# Side-chain substitutions in a minibinder against a YgdI/YgdR-like protein

The target is a lipoprotein YgdI/YgdR-like SH3-like domain-containing protein from Pseudodesulfovibrio.

Target sequence: MRQLFFLFIFTSTLLLAGCGSKQYEVTTKGGDIYTAKGALNYDVQSETYSFENEQGLGVRLNQEDIEVIQEKK

Starting binder sequence: MKEVIKEVKKLIKEVKENPGISVVEINKALSDIAKAAQKEVPDPEAVISIIQEGANKIVNAPPDDPKEIIKILEDVLHDLELLDSN

Predicted starting complex, target first:
């Protein structure tokens, strides 16, 4: 049953390698730069962008404060 | 409702005519349409939900692919037209 154990380790390694998600860089008019890990959210009623930063902390920015949003490659 | 649909069609036309338009500008336009719908549509919850879904897709779309943005907006328009037909 060494093959079953070996397959389990191999499968776990593939999951880690497949953990690529898009990141965004948000630059404000005040010159602050934020990195969004994962999807951005835009609330059309409040006109706010929200996302999680690299530390997993929630960030909310007013649309009027944003200069540019760019995908990080 | 007819005015909401007209405004979305106008936005699609603007994106087609100016492919360099930013996603920030497009989502601002969608926000203005959603706010107008709140004032003009008697029960605007479904309209706003459709617009909100589109705006979230747009902000996460590739910024150098206006065809994807146009597709998202056309899906928003289609959903609004279905809602209006009911």
């Amino acid at each position: 049953m060494r093959q079953l154990f070996f397959l389990f380790i191999f499968t776990s390694t593939l999951l880690l390698a497949g953990c690529g998600s898009k990141q965004y860089e948000v630059t404000t008019k005040g010159g602050d730069i934020y990195t969004a890990k994962g999807a951005l959210n835009y609330d059309v009623q409040s006109e706010t962008y929200s996302f999680e930063n690299e530390q997993g902390l929630g960030v909310r920015l007013n649309q009027e404060d944003i200069e540019v949003i760019q995908e990080k490659k | 409702m007819k005015e909401v649909i007209k405004e979305v069609k106008k936005l699609i036309k603007e994106v087609k005519e100016n492919p360099g338009i930013s996603v920030v500008e497009i989502n601002k336009a969608l926000s203005d349409i959603a706010k107008a719908a709140q004032k003009e549509v008697p029960d605007p919850e479904a309209v706003i939900s459709i617009i909100q879904e589109g705006a979230n897709k747009i902000v996460n779309a590739p910024p150098d692919d206006p065809k994807e943005i146009i597709k998202i907006l056309e899906d928003v328009l289609h959903d609004l037209e279905l809602l209006d037909s009911n």

Nothing here is measured: every structure and every outcome is a computed prediction.

## 1. Binder positions 48 and 52

With methionine in place of Ile48 and leucine in place of Gln52, the design ranks worse than the starting binder, which remains the incumbent, or best design so far. In the binder's third helix, Gln52 hydrogen-bonds to the backbone of target Tyr42 and Val44. Leucine still touches Val44, but its hydrocarbon side chain cannot form those bonds, a likely cost. Met48 keeps the contact with target Gln45 and also reaches Val44.

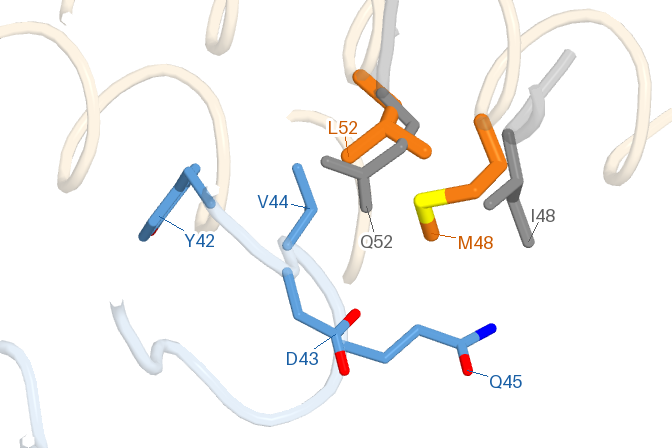
Leucine in place of Gln52 and methionine in place of Ile48 near target Tyr42, Val44 and Gln45, with old side chains gray, new ones orange and target residues blue. In every panel, a dashed line is a polar contact in that particular model; only those that persist from model to model count as bonds in the text.

## 2. Binder positions 34 and 59

Serine in place of Ala34 and alanine in place of Val59 are together predicted to be harmless, and the incumbent stays. Ser34, in the second helix, still meets target Val44 and adds hydrogen bonding to Gln45. Ala59, in the third, only grazes target Leu40 and Tyr49, against which valine rests. A polar gain may offset lost packing, or both may matter little.

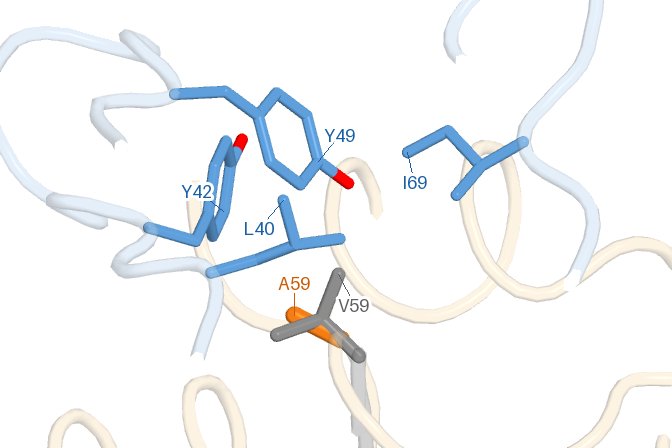
Alanine in place of Val59, with target Leu40, Tyr42 and Tyr49.

## 3. Binder positions 31 and 60

Arginine in place of Ser31 and tyrosine in place of Asn60 make predicted binding far weaker. Ser31 fits against target Tyr42, Val44 and Glu47, hydrogen-bonding to Glu47 and the Val44 backbone, while Asn60 bonds to the backbone of target Leu40. The new complex cannot be modelled reliably, so crowding by the larger side chains is only a plausible explanation.

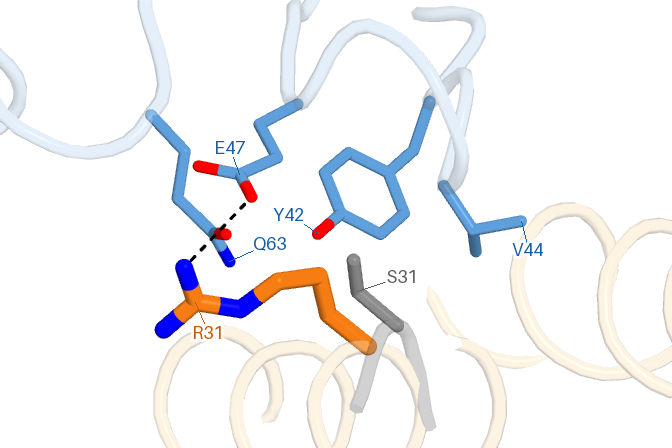
Arginine in place of Ser31, with target Tyr42, Val44 and Glu47.

## 4. Binder positions 63 and 66

A design with glutamate in place of Pro63 and alanine in place of Pro66 scores level with the incumbent and is not kept. Loop position 63 only brushes target Glu71 before and after, with glutamate also skimming Gln70. Position 66, in the fourth helix, has no lasting partner on the target.

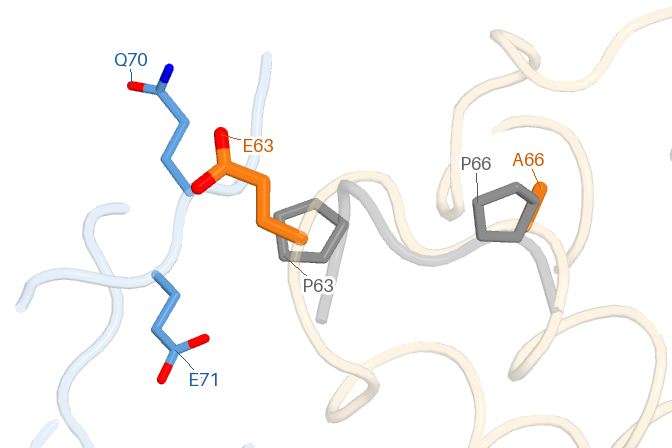
Glutamate in place of Pro63 and alanine in place of Pro66, with target Gln70 and Glu71.

## 5. Binder positions 36, 45 and 63

Valine in place of Ala36, serine in place of Glu45 and aspartate in place of Pro63 are computed to be favorable, and this design becomes the incumbent. The contacts do not readily explain why. Binder positions 36 and 45 do not engage the target, and Asp63 brings a negative charge near target Glu71. Elsewhere, binder Ser31 exchanges its hydrogen bond to target Glu47 for one to Tyr42, and binder Ile51 meets target Val44.

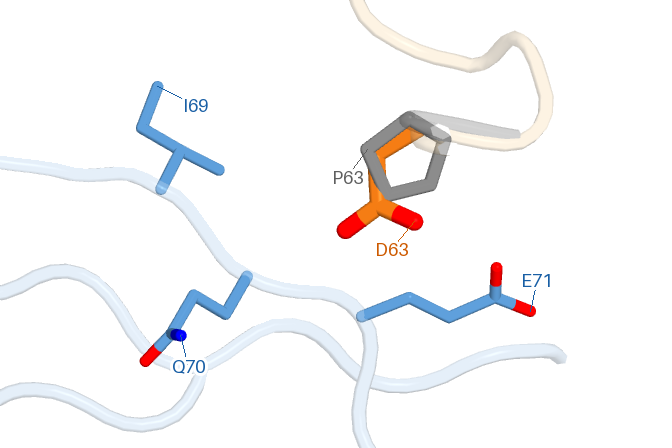
Aspartate in place of Pro63, with target Ile69, Gln70 and Glu71.

## 6. Binder positions 17 and 78

The ranking is essentially unchanged by arginine in place of Glu17 and tyrosine in place of His78, and neither is retained. These positions, in the first and fourth helices, make no consistent target contact with either side chain.

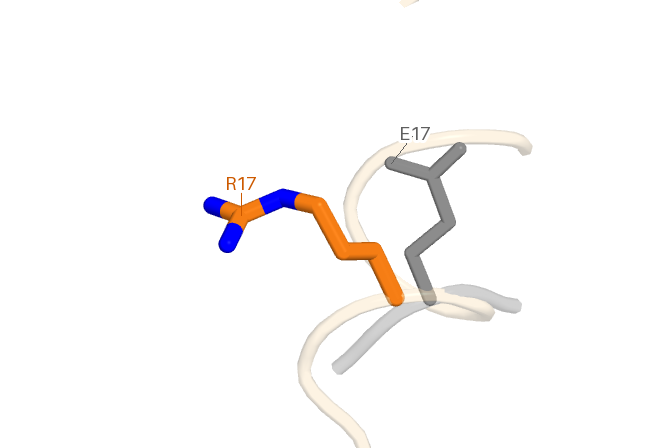
Arginine in place of Glu17, with no target residue near enough to draw.

## 7. Binder positions 28 and 59

Glutamate in place of both Lys28 and Val59 is predicted to be very harmful. No dependable binding arrangement emerges, but the old contacts suggest reasons. Lys28 forms a salt bridge with target Glu47, which glutamate would repel. Val59 lies against target Leu40 and Tyr49, a largely nonpolar surface where a carboxylate would be poorly solvated.

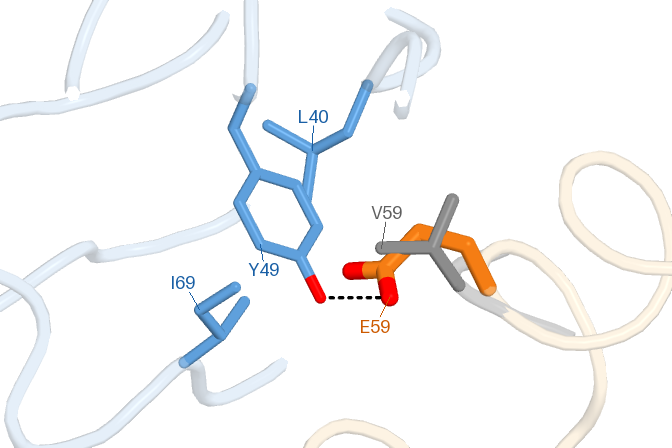
Glutamate in place of Val59, with target Leu40, Tyr49 and Ile69.

## 8. Binder positions 27 and 35

With alanine in place of Asn27 and arginine in place of Lys35, the design scores far above the incumbent and succeeds it. Both second-helix positions keep their partners: Ala27 touches target Tyr42, and Arg35 forms the salt bridge with target Glu47. Binder Val59 shifts from target Leu40 to Tyr42, binder Lys28 settles against target Glu47, and binder Pro62 gains target Tyr24. Alanine favors helices and may let the surfaces seat better, while arginine offers a carboxylate more hydrogen-bond donors. Their contributions cannot be separated.

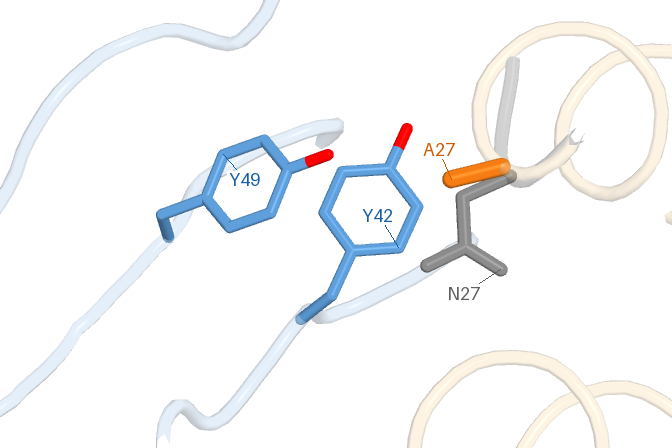
Alanine in place of Asn27, with target Tyr42 and Tyr49.

## 9. Binder positions 8 and 84

Alanine in place of both Val8 and Asp84 ranks worse. Neither position, in the first and fourth helices, contacts the target, yet binder Pro62 loses its hold on target Tyr24, Ile69 and Gln70. The effect is presumably indirect, perhaps through the packing of the binder's own helices.

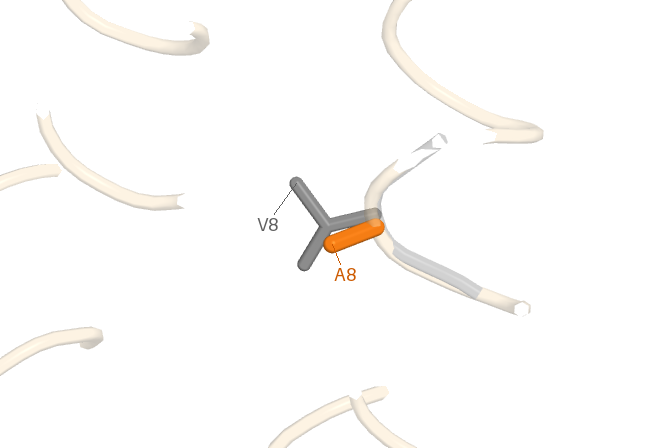
Alanine in place of Val8, with no target residue near enough to draw.

## 10. Binder positions 31 and 62

Predicted binding is weaker with glutamine in place of Ser31 and alanine in place of Pro62. Glutamine hydrogen-bonds to target Glu47 but gives up serine's bonds to Tyr42 and the Val44 backbone. In the loop, alanine keeps target Tyr24 and Ile69 but falls short of Gln70 and Glu71. Either loss could matter, and a new salt bridge from binder Asp64 to target Lys22 does not rescue the design.

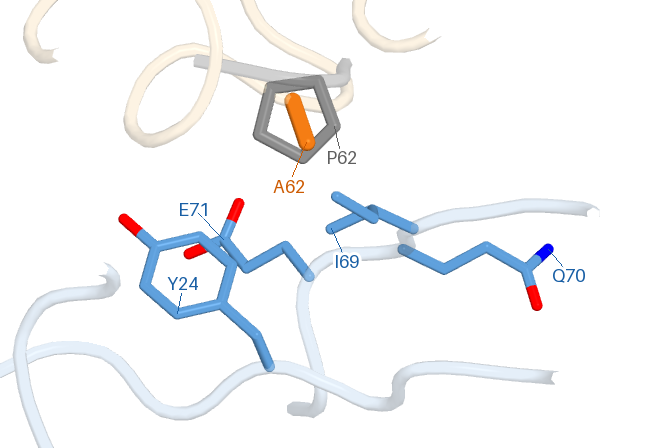
Alanine in place of Pro62, with target Tyr24, Ile69, Gln70 and Glu71.

## 11. Binder positions 31 and 60

Asparagine in place of Ser31, combined with histidine in place of Asn60, is computed to be highly unfavorable, and the binder's placement becomes uncertain. In the incumbent, Ser31 bonds to target Tyr42 and Val44, while Asn60 lies against target Ala39 and bonds to Tyr24 and the Leu40 backbone. Both replacements are polar, which suggests that size and geometry matter at one or both sites.

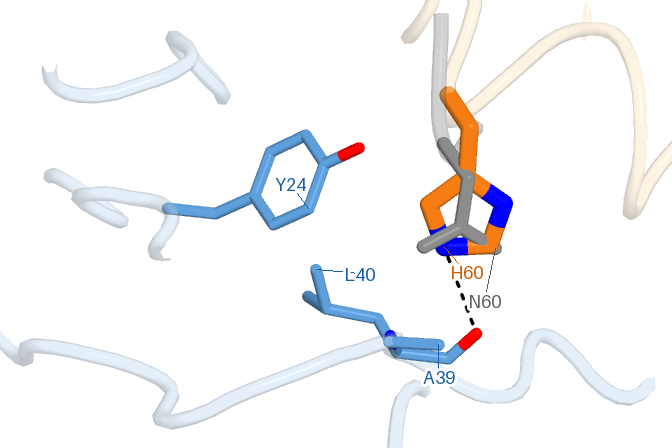
Histidine in place of Asn60, with target Tyr24, Ala39 and Leu40.

## 12. Binder positions 59, 60 and 62

Alanine in place of Val59, arginine in place of Asn60 and valine in place of Pro62 give a design that scores below the incumbent. Arg60 keeps the bond to the backbone of target Leu40 and adds one to Asn41, but loses asparagine's packing and side-chain bond with Tyr24. Ala59 withdraws from target Tyr42 and Tyr49, and Val62 misses target Glu71. Since Ala59 is tolerated in design 2, the other substitutions are the likelier causes.

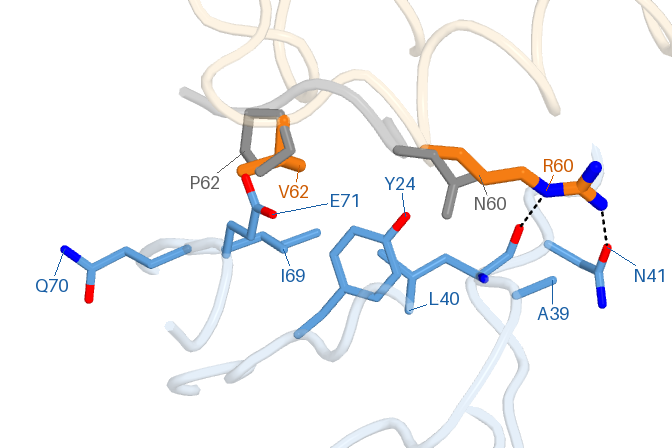
Arginine in place of Asn60 and valine in place of Pro62, with target Tyr24, Leu40, Asn41 and Ile69.

## 13. Binder positions 28 and 55

The design carrying arginine in place of Lys28 and leucine in place of Ala55 ranks far worse. Arg28 keeps target Gln63 but leaves Glu47 and approaches the positively charged target Lys29. Leu55, in the third helix, presses on target Tyr42, which alanine only skims. Meanwhile binder Ala27 loses target Tyr42, and binder Ser31 loses its packing with target Val44 and Glu47. Charge repulsion or wedging by leucine may be loosening the second helix's fit.

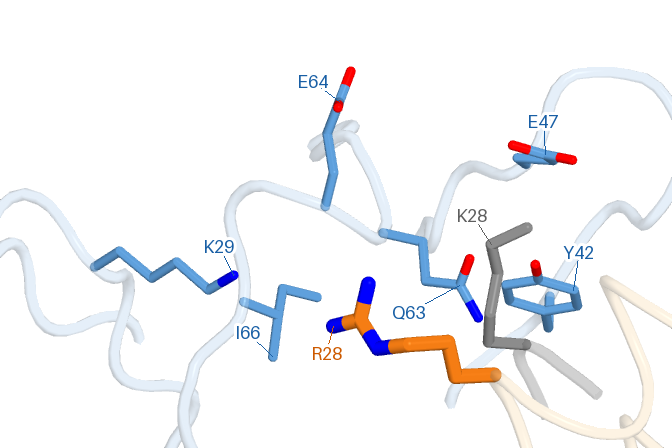
Arginine in place of Lys28, with target Lys29, Glu47 and Gln63.

## 14. Binder positions 52 and 56

Arginine in place of Gln52 and tryptophan in place of Asn56 are predicted to be severely harmful, and the modelled complex is unreliable. The original amides sit a helical turn apart, both hydrogen-bonding to the backbone of target Tyr42, with Gln52 also reaching that of Val44. The bulkier replacements probably cannot reproduce this geometry.

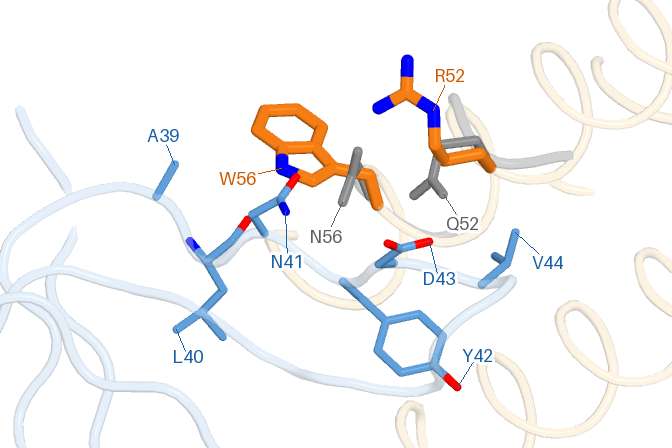
Arginine in place of Gln52 and tryptophan in place of Asn56, laid onto the earlier design's pose, with target Asn41, Tyr42 and Val44.

## 15. Binder positions 52 and 62

With phenylalanine in place of Gln52 and tryptophan in place of Pro62, predicted binding is much weaker. No trustworthy structure results, so explanations are tentative. Phenylalanine cannot supply glutamine's hydrogen bonds to the target backbone, and tryptophan may be too large for proline's seat against target Tyr24 and Ile69.

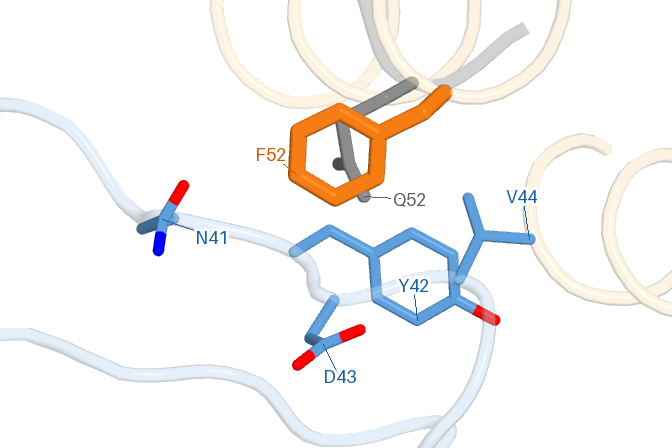
Phenylalanine in place of Gln52, with target Tyr42, Asp43 and Val44.

## 16. Binder positions 35 and 52

Lysine in place of Arg35 and tyrosine in place of Gln52 are computed to be unfavorable. Lysine preserves the salt bridge with target Glu47. Tyrosine lies against target Asp43 and Val44 and hydrogen-bonds to Asn41, but the bonds to the Tyr42 and Val44 backbone disappear. That loss echoes design 1, although the return to lysine may also contribute.

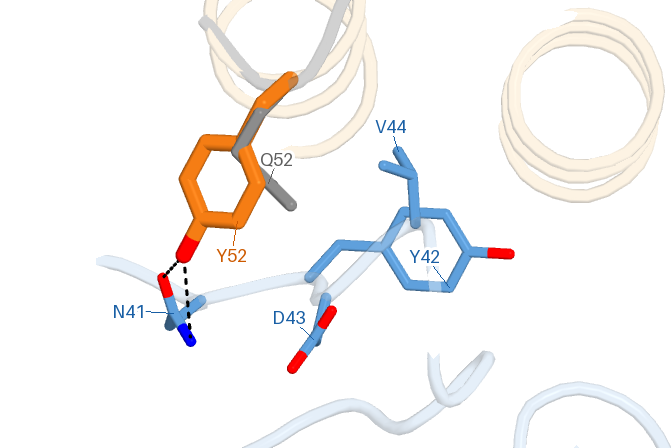
Tyrosine in place of Gln52, with target Asn41, Tyr42, Asp43 and Val44.

## 17. Binder positions 24, 35 and 38

A design with leucine in place of Val24, glutamate in place of Arg35 and tyrosine in place of Gln38, all in the second helix, scores below the incumbent. Leu24 keeps target Ile66 and Ile69 and adds Tyr49 and a hydrogen bond from its backbone to Gln63. Tyr38 loses a marginal contact with target Gln45. The likeliest cost is Glu35, whose reversed charge ends the salt bridge with target Glu47.

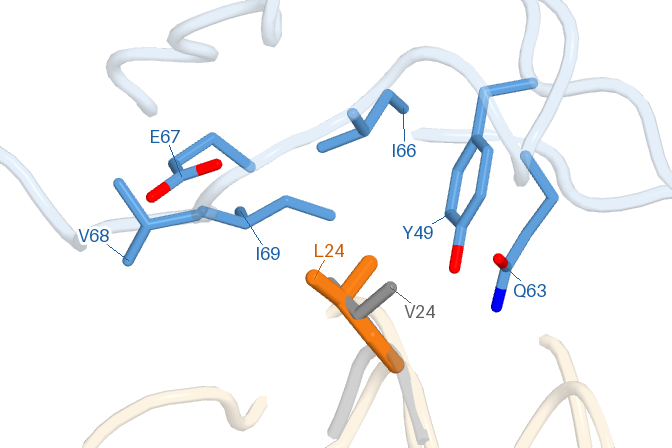
Leucine in place of Val24, with target Tyr49, Gln63, Ile66 and Ile69.

## 18. Binder positions 17 and 65

With arginine in place of Glu17 and proline in place of Asp65, the design ranks better and becomes the incumbent. Neither position holds a target contact before or after, so the contacts offer no explanation. Arg17 brings no gain with a different partner in design 6, which hints that proline stiffens the loop, but this substitution is not tested alone.

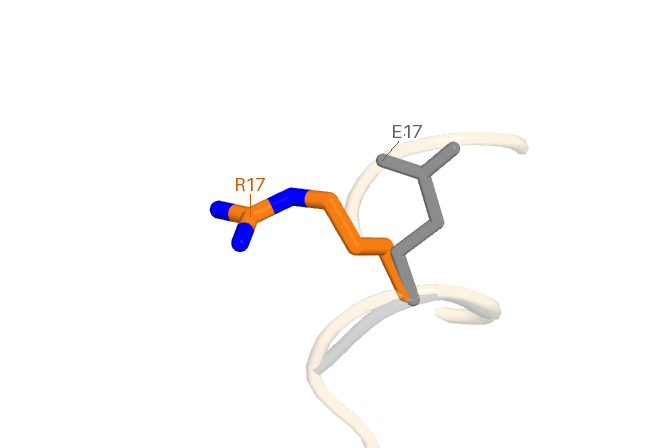
Arginine in place of Glu17, with no target residue near enough to draw.

## The final binder and the target's preferences

Design 18 is the best overall, ranking far better than the start, with a confidently predicted interface. It carries Val36, Ser45 and Asp63 from design 5, Ala27 and Arg35 from design 8, and Arg17 and Pro65.

Final binder sequence: MKEVIKEVKKLIKEVKRNPGISVVEIAKALSDIARVAQKEVPDPSAVISIIQEGANKIVNAPDDPPKEIIKILEDVLHDLELLDSN

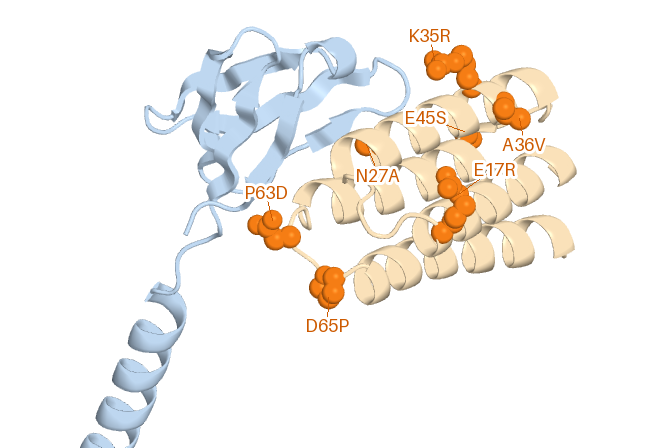
The whole final complex, with the target pale blue, the binder pale orange and the side chains that differ from the start as orange spheres.

Because substitutions come in groups, preferences at single positions are inferences. The predictions favor amide side chains that meet the target's backbone from Leu40 to Val44, supplied by binder Gln52, Asn56 and Asn60. They also favor a small hydroxyl at binder position 31, against target Tyr42 and Val44. Every design that replaces one of these residues ranks worse.

Near target Glu47, the predictions favor positive charge, with lysine at binder position 28 and arginine at 35. Compact nonpolar residues complete the fit: binder Ala27 and Val59 on target Tyr42, binder Val24 on target Ile66 and Ile69, and binder Pro62 on target Tyr24 and Ile69.

The predictions weigh against larger side chains at binder positions 31, 55, 56 and 60, against hydrocarbon or aromatic ones at 52, and against acidic ones at 28, 35 and 59. Above all, they favor preserving the hydrogen bonds to the target's backbone, even where a larger residue would touch more of its surface.